A binder to this site on the Lactobacillus bacteriocin immunity protein faces a mostly polar surface. Acidic and amide side chains line a helix that offers few hydrophobic patches, and the loop beside it mixes charged and nonpolar residues. Polar groups buried there need partners to replace the water they lose. All structures and binding effects described here were computed, not measured.

Target sequence: MRLKQSLKEILEKVTLKNEAEQDLVNQAIVELDKGEYEPKVQKQLRDAFNKLVLQGKISKEGLSFFEELSKPNFDVDLALSSMTWFN

Starting antibody Fv: VH: QVQLVQSGAEVKKPGSSVKVSCKASGYTIIYGKMHWVRQAPGQGLEWMGWINTVNGKTQYNEKFKGRVTITADKSTSTAYMELSSLRSEDTAVYYCARSFAGIYYWGQGTTVTVSS VL: DIQMTQSPSSLSASVGDRVTITCKASQNIDNYLAWYQQKPGKAPKSLISSANTLQSGVPSRFSGSGSGTDFTLTISSLQPEDFATYFCQQSNSFSWTFGQGTKVEIK

Predicted starting complex, target first:
């Protein structure tokens, strides 16, 4: 049985070295604080990271986060992971 | 137009503390990492630390660990850097800085003079 | 900590000269390298981010190159307004570290 955390709780534990990538995560947290619908915010965040990938501007760390973010059970699976940018 | 406006110059005695403010104007600029950097007269730039104003996390340069405290007040869009146990070597211009939307913003600088 | 070593510490050059400043990181920083220009009494001004991305409003005579540990700032034809000190800065860690600076004197 896996415990579900809110998207905001998950994102607050994400720390990326790249400031542009961390800004995207921070913006998503701000939207969630405003009460925005979690699936909408998660899609917007994934799309923003995908844009960095397509532009060749993604860090190794950012690519790893983007791959996790794109999984069906991101908020549960990441909460149970040991990724270096997640604590 | 986004601006970072810092508090005015200060003259301090050794052993005292200084708290410099950095007020962000413009849309949502305070949300994210705000860095503090200093520059002693005739010297290079020295990073002091950052605060992520969204989650409150901080990171400090080990050289200053124990003497520097970085805080933020989102309601006033203001970040603060406090340096304690001041020494003459702490005489410098102190800057706040961040990037936003691919553009780098720096405050105008705050001169802190530590002299007996 | 990632150490950034600039060379030279200072240089003198004539208007129109090609100027090259180098920056070496103590470990791989991929392309997380920025260049700044600073004039006396002013805050630093960003010239280049991500090793080679020219910032808006920066003249095209400025260019950056390199990746990994070795980076170069080039001014293709030095102008009188380019008298300044130049810094590199890495952001491949949670901390920023700066090179010690290169003072460019026009003469």
């Amino acid at each position: 049985m896996r415990l579900k955390q809110s998207l905001k709780e998950i994102l607050e534990k994400v720390t990326l070295k790249n400031e542009a990538e961390q800004d995207l995560v921070n913006q998503a947290i701000v939207e969630l604080d405003k009460g925005e619908y979690e699936p909408k915010v998660q899609k917007q965040l994934r799309d923003a990271f995908n844009k960095l990938v397509l532009q060749g501007k993604i860090s190794k760390e950012g690519l790893s986060f983007f791959e996790e973010l794109s999984k069906p059970n991101f908020d549960v699976d990441l909460a149970l992971s040991s990724m270096t940018w997640f604590n | 137009q986004v601006q970072l406006v810092q508090s005015g110059a200060e003259v301090k005695k050794p052993g005292s503390s200084v708290k410099v403010s950095c007020k962000a104007s413009g849309y949502t600029i305070i949300y994210g990492k705000m860095h503090w950097v200093r520059q002693a007269p005739g010297q290079g730039l020295e990073w002091m630390g950052w605060i992520n104003t969204v989650n409150g996390k901080t990171q400090y340069n080990e050289k200053f660990k124990g003497r520097v405290t970085i805080t933020a007040d989102k309601s006033t869009s203001t970040a603060y850097m406090e340096l304690s146990s001041l020494r003459s070597e702490d005489t410098a211009v102190y800057y706040c800085a961040r990037s936003f939307a691919g553009i780098y913003y720096w405050g105008q600088g705050t001169t802190v003079t530590v002299s007996s | 900590d990632i150490q950034m070593t600039q060379s030279p510490s200072s240089l003198s050059a004539s208007v129109g000269d090609r100027v090259t400043i180098t920056c070496k990181a103590s470990q791989n920083i991929d392309n997380y390298l920025a260049w700044y220009q600073q004039k006396p009494g002013k805050a630093p001004k960003s010239l280049i981010s991500s090793a080679n991305t020219l910032q808006s409003g920066v003249p095209s005579r400025f260019s950056g190159s390199g990746s990994g540990t070795d980076f170069t700032l080039t001014i293709s034809s030095l102008q009188p307004e380019d008298f300044a000190t130049y810094f590199c800065q890495q952001s491949n860690s949670f901390s920023w570290t700066f090179g010690q600076g290169t003072k460019v004197e026009i003469k």

Numbering is sequential along each chain. At the start, heavy-chain Tyr31 and Val54 covered the target helix, heavy-chain Asn52 hydrogen-bonded to target Asn26, and heavy-chain Arg98 formed a salt bridge with target Asp23. Heavy-chain His35 and light-chain Trp96 hydrogen-bonded to target Glu19. Light-chain Phe94 and Tyr32 rested on the target's loops.

## Mutant 1

Heavy-chain Y31F and N52S were combined with light-chain F94V. Tyr31 had lain against target Val30, Asn52 had bonded to target Asn26, and Phe94 had covered target Thr15 and Lys17. The mutant was predicted to bind worse than the starting design and could not be placed reliably. Shorter side chains may have left Asn26 and the loop beyond reach, but no change was isolated.

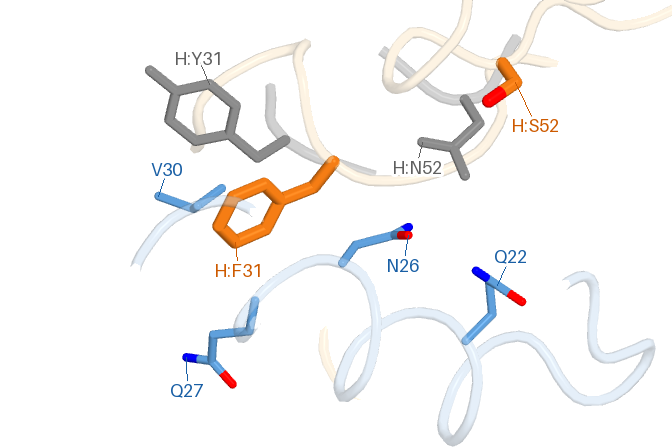
Heavy-chain Y31F and N52S near target Asn26, Gln27 and Val30, with old side chains gray, new ones orange and target residues blue. These views use one predicted model apiece and draw its polar contacts as dashes; some don't hold up in repeat predictions, and the text doesn't count them.

## Mutant 2

Heavy-chain V54H replaced a valine nestled against target Asn26 and Ile29. It underperformed the starting design in silico, and its position on the target was uncertain. A larger, polar ring probably suited this partly nonpolar patch less well than compact valine.

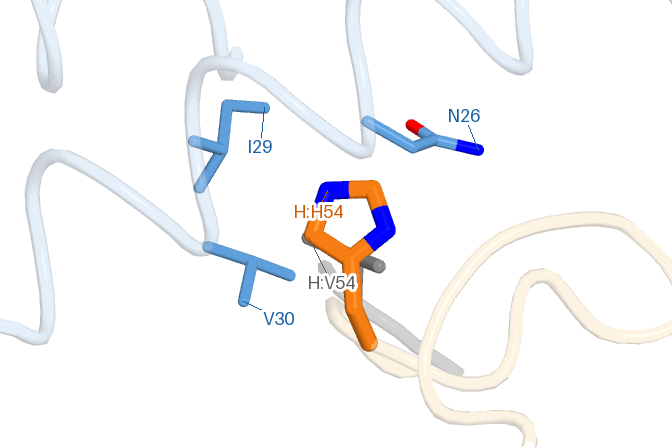
Heavy-chain V54H laid onto the earlier pose, near target Asn26, Ile29 and Val30.

## Mutant 3

Heavy-chain G32A and K33R altered CDR-H1. Gly32 had grazed target Asp23 and Asn26, while Lys33 had only brushed target Leu16, Lys17, Glu19, Gln22 and Asn26. The pair was predicted to bind far better and became the running best.

Arg33 hydrogen-bonded to the backbone of target Leu16 and Lys17 and lay against Glu19, while Ala32 merely skimmed target Asp23. Heavy-chain Tyr31 gained a backbone hydrogen bond to target Asn26 and contact with Gln27, and heavy-chain Val54 reached target Val30. The heavy-chain Arg98 salt bridge and light-chain Trp96 packing on target Glu19 were lost. Arginine's flat guanidinium can bridge neighboring carbonyls more readily than lysine's amine, a plausible explanation, although alanine may also have helped by stiffening the loop.

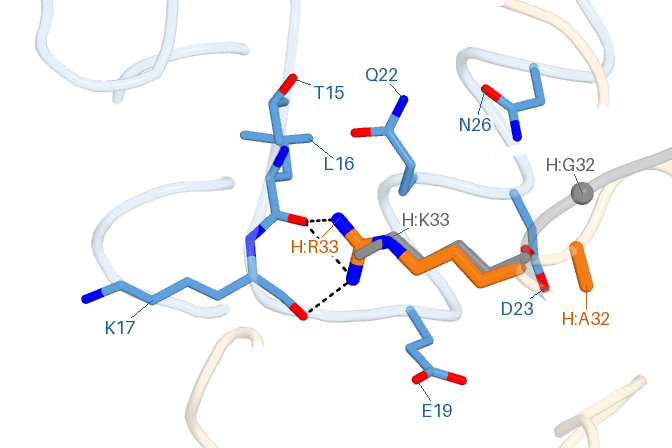
Heavy-chain K33R and G32A near target Leu16, Lys17, Glu19 and Asp23.

## Mutant 4

Heavy-chain I30T changed a residue with no lasting hold on the target. This mutant outperformed the running best in silico and replaced it. Thr30 made no stable contact either, so the contacts did not explain the gain. Threonine, branched like isoleucine but polar, may have better suited the interface's edge.

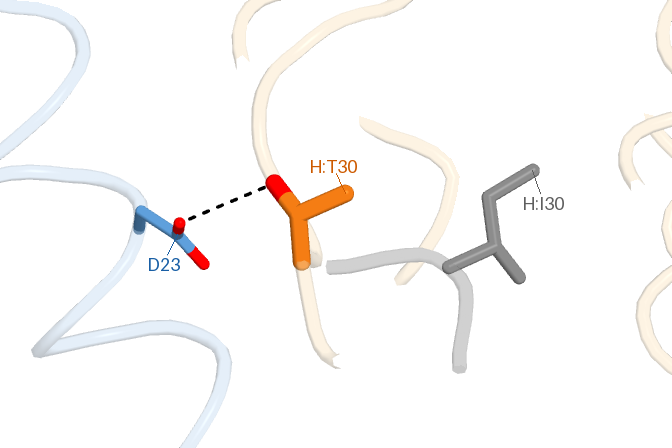
Heavy-chain I30T near target Asp23, with the old binder laid onto the new pose.

## Mutant 5

Heavy-chain G56D and I103L changed residues that stood clear of the target. Together they were predicted to destabilize the complex greatly. Neither new side chain engaged the target. Heavy-chain Trp50 picked up target Thr15, but heavy-chain Tyr31 left target Asn26 and Gln27, and heavy-chain Val54 left target Val30. An indirect shift may have loosened the grip on the helix.

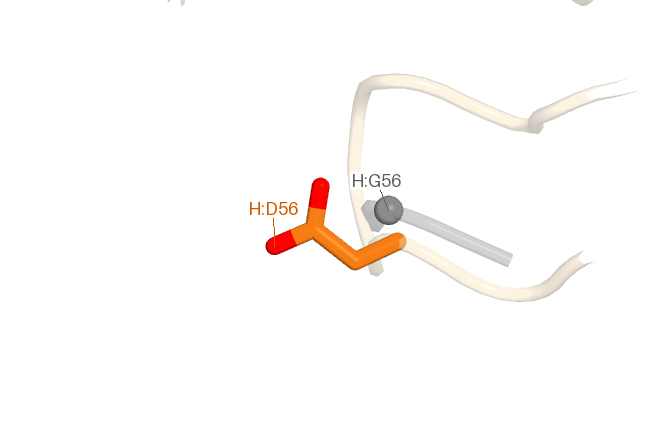
Heavy-chain G56D, with no target residue close enough to draw.

## Mutant 6

Heavy-chain I103L was paired with light-chain S95T, both at positions without persistent target contact. The combination was predicted to bind much worse. The new residues remained out of contact, yet heavy-chain Arg33 lost its bond to the target Lys17 backbone. Altered branching within the CDR3 loops may have disturbed the arginine's surroundings.

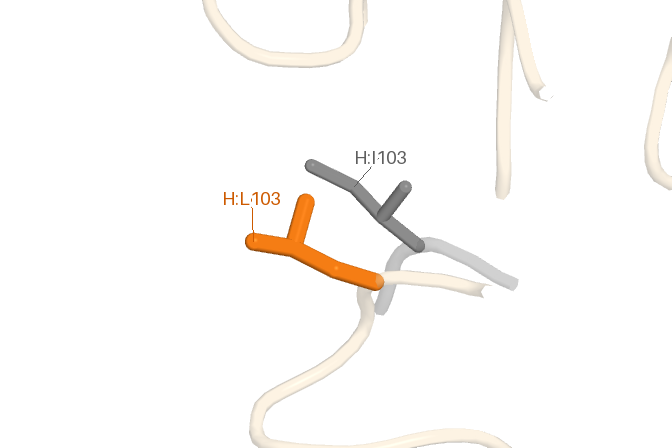
Heavy-chain I103L, with no target residue in drawing range.

## Mutant 7

Heavy-chain Y31N accompanied light-chain S91E and S93N. Tyr31 had lain across target Asn26, Gln27 and Val30, with its backbone bonded to Asn26, and both serines had grazed target Lys17. In silico, the mutant underperformed by a wide margin.

Asn31 kept only the backbone bond, Glu91 sat near the like charge of target Glu19, and Asn93 had no stable contact. Light-chain Tyr32 and Asn92 gained contacts with target Lys17, while heavy-chain Lys57 lost a bond to the target Lys13 backbone. Lost aromatic packing and charge repulsion were both plausible causes.

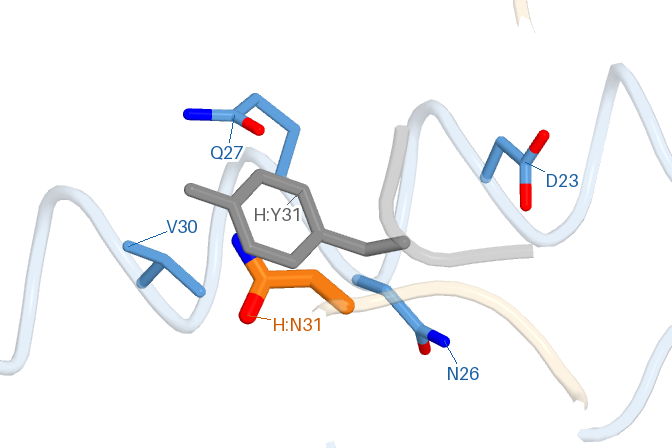
Heavy-chain Y31N near target Asn26, Gln27 and Val30.

## Mutant 8

The changes were heavy-chain R33K, N52L and V54F. Arg33 had held the target's Leu16 and Lys17 backbone and formed a salt bridge with Glu19. Asn52 had bonded to target Asn26, and Val54 had touched target Asn26, Ile29 and Val30. Binding was predicted to be far worse, with no dependable pose. Lysine offers fewer donors, leucine's side chain cannot hydrogen-bond, and phenylalanine may have crowded the helix. Any of these could have contributed.

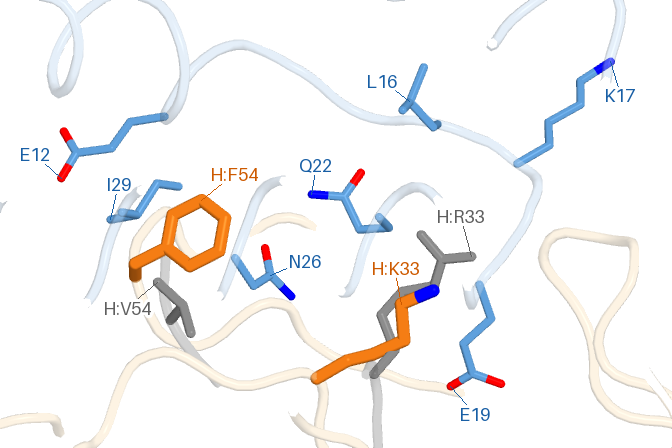
Heavy-chain V54F and R33K near target Leu16, Lys17, Glu19, Asn26 and Ile29.

## Mutant 9

Heavy-chain I103L was made alone, at a CDR-H3 position away from the target. It was predicted to destabilize the complex. Leu103 found no partner on the target, and heavy-chain Lys57 lost a hydrogen bond to target Thr15. Isoleucine's branching may have supported the loop's shape.

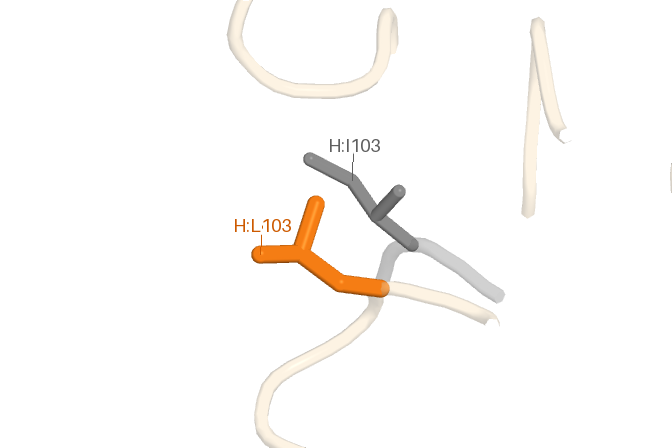
Heavy-chain I103L, with no target residue near enough to show.

## Mutant 10

Heavy-chain I29F and G56D were joined by light-chain S91Y. Only Ser91 had approached the target, lightly touching its Lys17. The mutant was predicted to bind better, and all three changes entered the running best.

None of the new residues held the target steadily. The backbone bond to target Asn26 moved from heavy-chain Tyr31 to Thr30. Tyr31 stopped packing on that asparagine, and heavy-chain Val54 slipped off target Val30. These contacts did not explain the gain, though the aromatics may have improved the antibody's internal packing. G56D, also present in mutant 5, was evidently tolerable here.

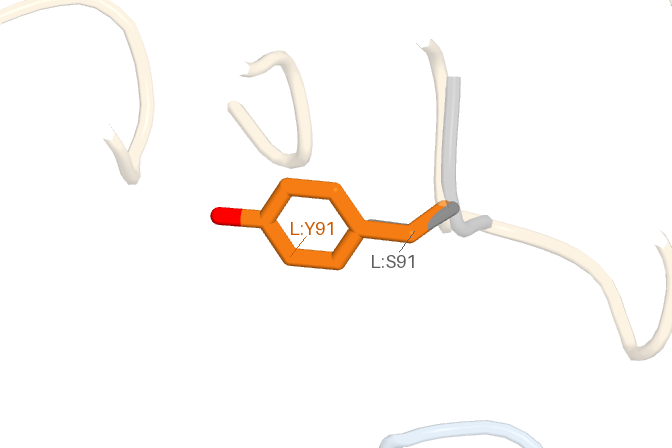
Light-chain S91Y, with no target residue close enough to draw.

## Mutant 11

Heavy-chain I103L was combined with light-chain N52S, neither position having regular target contact. The pair underperformed the running best in silico. Both new residues stayed clear of the target, leaving the loss unexplained by contacts.

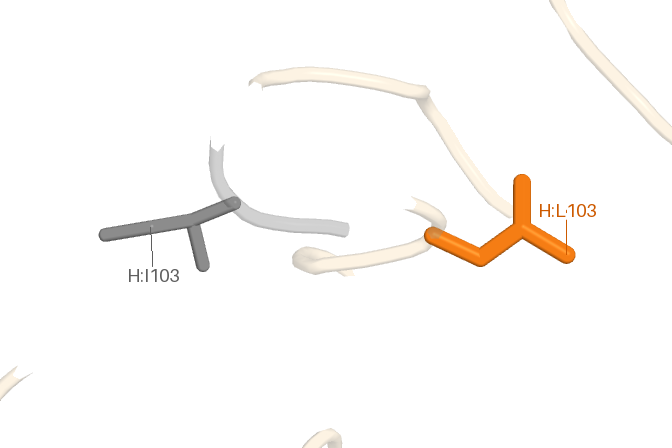
Heavy-chain I103L, with the old binder laid onto the new pose and no target residue in range.

## Mutant 12

Heavy-chain I103L was tested alone in the updated running best, where Ile103 still lay away from the target. Predicted binding was worse, again without any contact from Leu103. The same result in two backgrounds suggested a structural role for isoleucine.

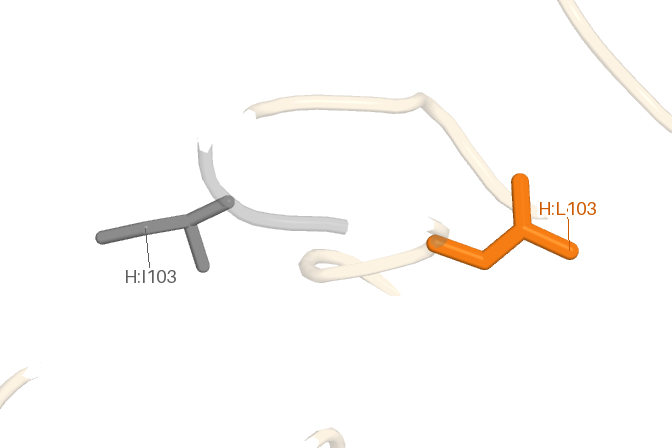
Heavy-chain I103L, the old binder overlaid on the new pose, with no target residue near enough to show.

## Mutant 13

Heavy-chain A32D came with light-chain Y32T and S93D. Ala32 had skimmed target Asp23 and Asn26, Tyr32 had brushed target Asn18 and residues 57 to 59, and Ser93 had grazed target Lys17. The changes were predicted to destabilize the complex severely, and no trustworthy pose emerged. Repulsion between the new heavy-chain aspartate and target Asp23 was one possibility, as was loss of the tyrosine ring.

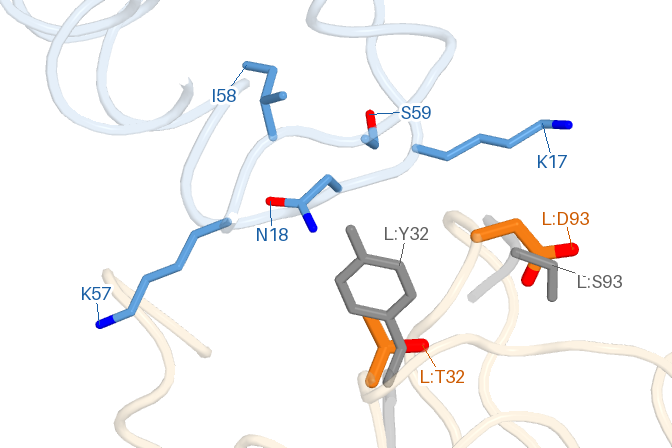
Light-chain Y32T and S93D laid onto the earlier pose, near target Lys17, Asn18 and Ser59.

## Mutant 14

Heavy-chain K57T was paired with light-chain F94M. Lys57 had lightly touched target Glu12, Lys13, Thr15 and Asn87, while Phe94 had covered target Thr15, Leu16 and Lys17. The mutant underperformed heavily in silico.

Thr57 only brushed target Thr15. Met94 formed a backbone-to-backbone bond with target Lys17 and lay against Lys17, Glu19 and Gln22. Heavy-chain Ser99 and light-chain Trp96 gained contacts with target Glu19, and light-chain Tyr32 with target Asn18. However, heavy-chain Arg33 lost its hold on the target backbone, and heavy-chain His35 stopped packing on target Glu19. Flexible methionine may have intruded on the arginine's site, though K57T was not tested separately.

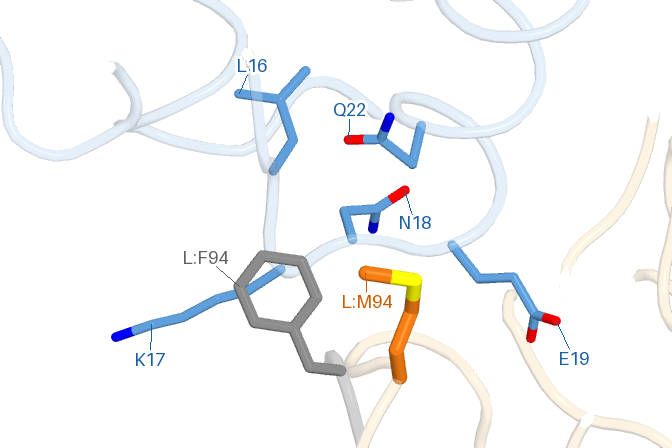
Light-chain F94M near target Lys17, Glu19 and Gln22, with the old binder laid onto the new pose.

## Mutant 15

Heavy-chain Y31P and Y104F replaced one tyrosine resting on target Gln27 and Val30 and another grazing target Glu19. This pair was predicted to bind much worse.

Pro31 touched target Asn26 and Val30 and took over the backbone bond to Asn26 from heavy-chain Thr30, while Phe104 still grazed target Glu19. Heavy-chain Arg33 left the target backbone and formed a salt bridge with Asp23. Heavy-chain Ser99 and Phe100 gained contacts with target Glu19 and Asp23, respectively. Proline may have reshaped CDR-H1, and the new contacts apparently did not repay the lost backbone bonds.

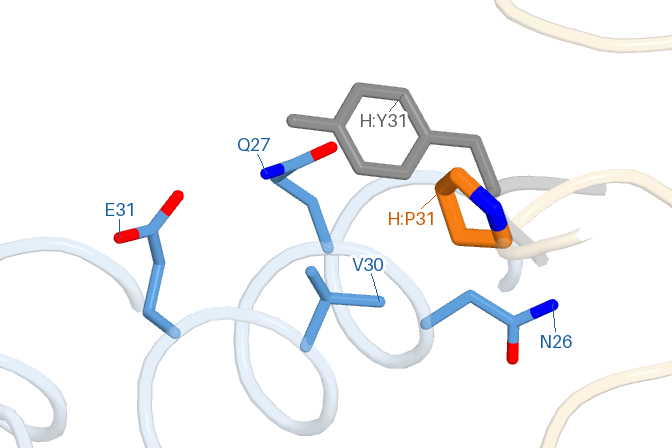
Heavy-chain Y31P near target Asn26, Gln27 and Val30.

## Mutant 16

Light-chain S95T added a methyl group to a residue without sustained target contact. It was predicted to destabilize the complex. Thr95 also stayed off the target, so contacts offered no explanation. The extra bulk may have disturbed CDR-L3 beside light-chain Phe94.

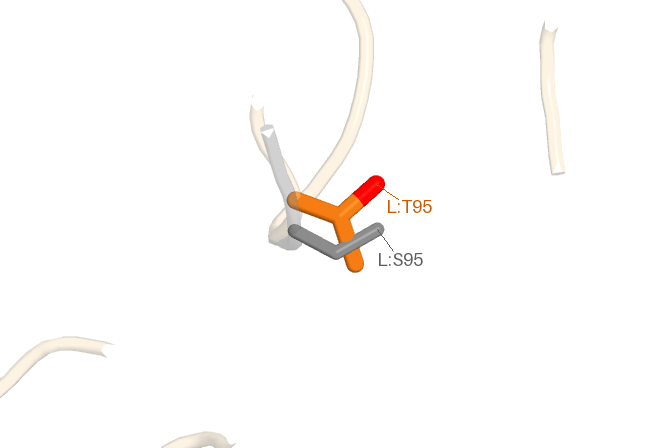
Light-chain S95T, with no target residue in drawing range.

## Mutant 17

Heavy-chain F29I, A32G and R33K restored starting residues. Phe29 had no stable target contact, and Ala32 had skimmed target Asp23 and Asn26. Arg33 had engaged the target's Leu16 and Lys17 backbone, Glu19 and Gln22. The mutant was predicted to bind far worse and could not be positioned with confidence. This agreed with an anchoring role for arginine, without separating it from its neighbors.

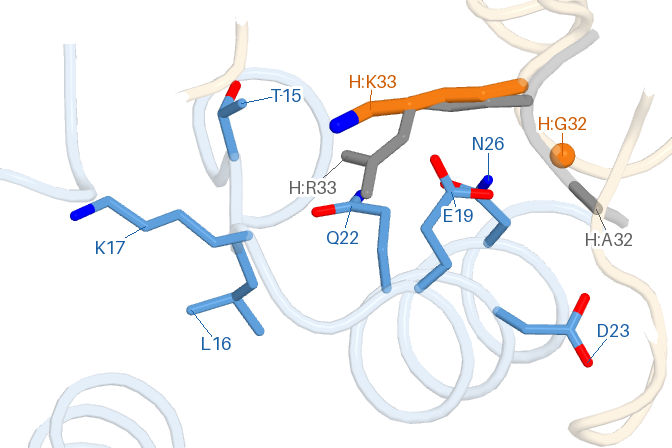
Heavy-chain R33K and A32G near target Leu16, Lys17, Glu19 and Gln22.

## The final design

Mutant 10 was the overall best, carrying heavy-chain I29F, I30T, G32A, K33R and G56D with light-chain S91Y. It was predicted to bind far better than the start, with a confidently modelled interface.

Final sequence: VH: QVQLVQSGAEVKKPGSSVKVSCKASGYTFTYARMHWVRQAPGQGLEWMGWINTVNDKTQYNEKFKGRVTITADKSTSTAYMELSSLRSEDTAVYYCARSFAGIYYWGQGTTVTVSS VL: DIQMTQSPSSLSASVGDRVTITCKASQNIDNYLAWYQQKPGKAPKSLISSANTLQSGVPSRFSGSGSGTDFTLTISSLQPEDFATYFCQQYNSFSWTFGQGTKVEIK

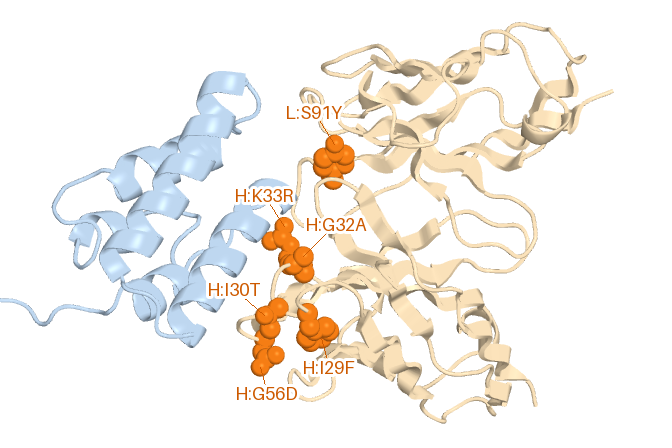
The final complex, with the target pale blue, the binder pale orange and changed side chains as orange spheres.

## What this target wants

The predictions favored arginine at heavy-chain 33, donating hydrogen bonds to the target's Leu16 and Lys17 backbone while pairing with Glu19, although this residue was never changed alone. Polar partners surrounded it in the final model: heavy-chain His35 for target Glu19, Ser99 for target Asp23, Asn52 and the Thr30 backbone for target Asn26, and Asn55 for the target Glu12 backbone.

For packing, the models favored an aromatic at heavy-chain 31 over target Gln27 and Val30, compact valine at heavy-chain 54 against target Asn26 and Ile29, and phenylalanine at light-chain 94 over the target loop. Of these, only the valine was tested in isolation. Away from direct side-chain contact, single changes supported heavy-chain Thr30 and Ile103 and light-chain Ser95.

The predictions disfavored rings at heavy-chain 54 and combinations that put acids near target Glu19 or Asp23. Mutants that pulled heavy-chain Arg33 off the target backbone were predicted to bind much worse, even when they gained contacts elsewhere.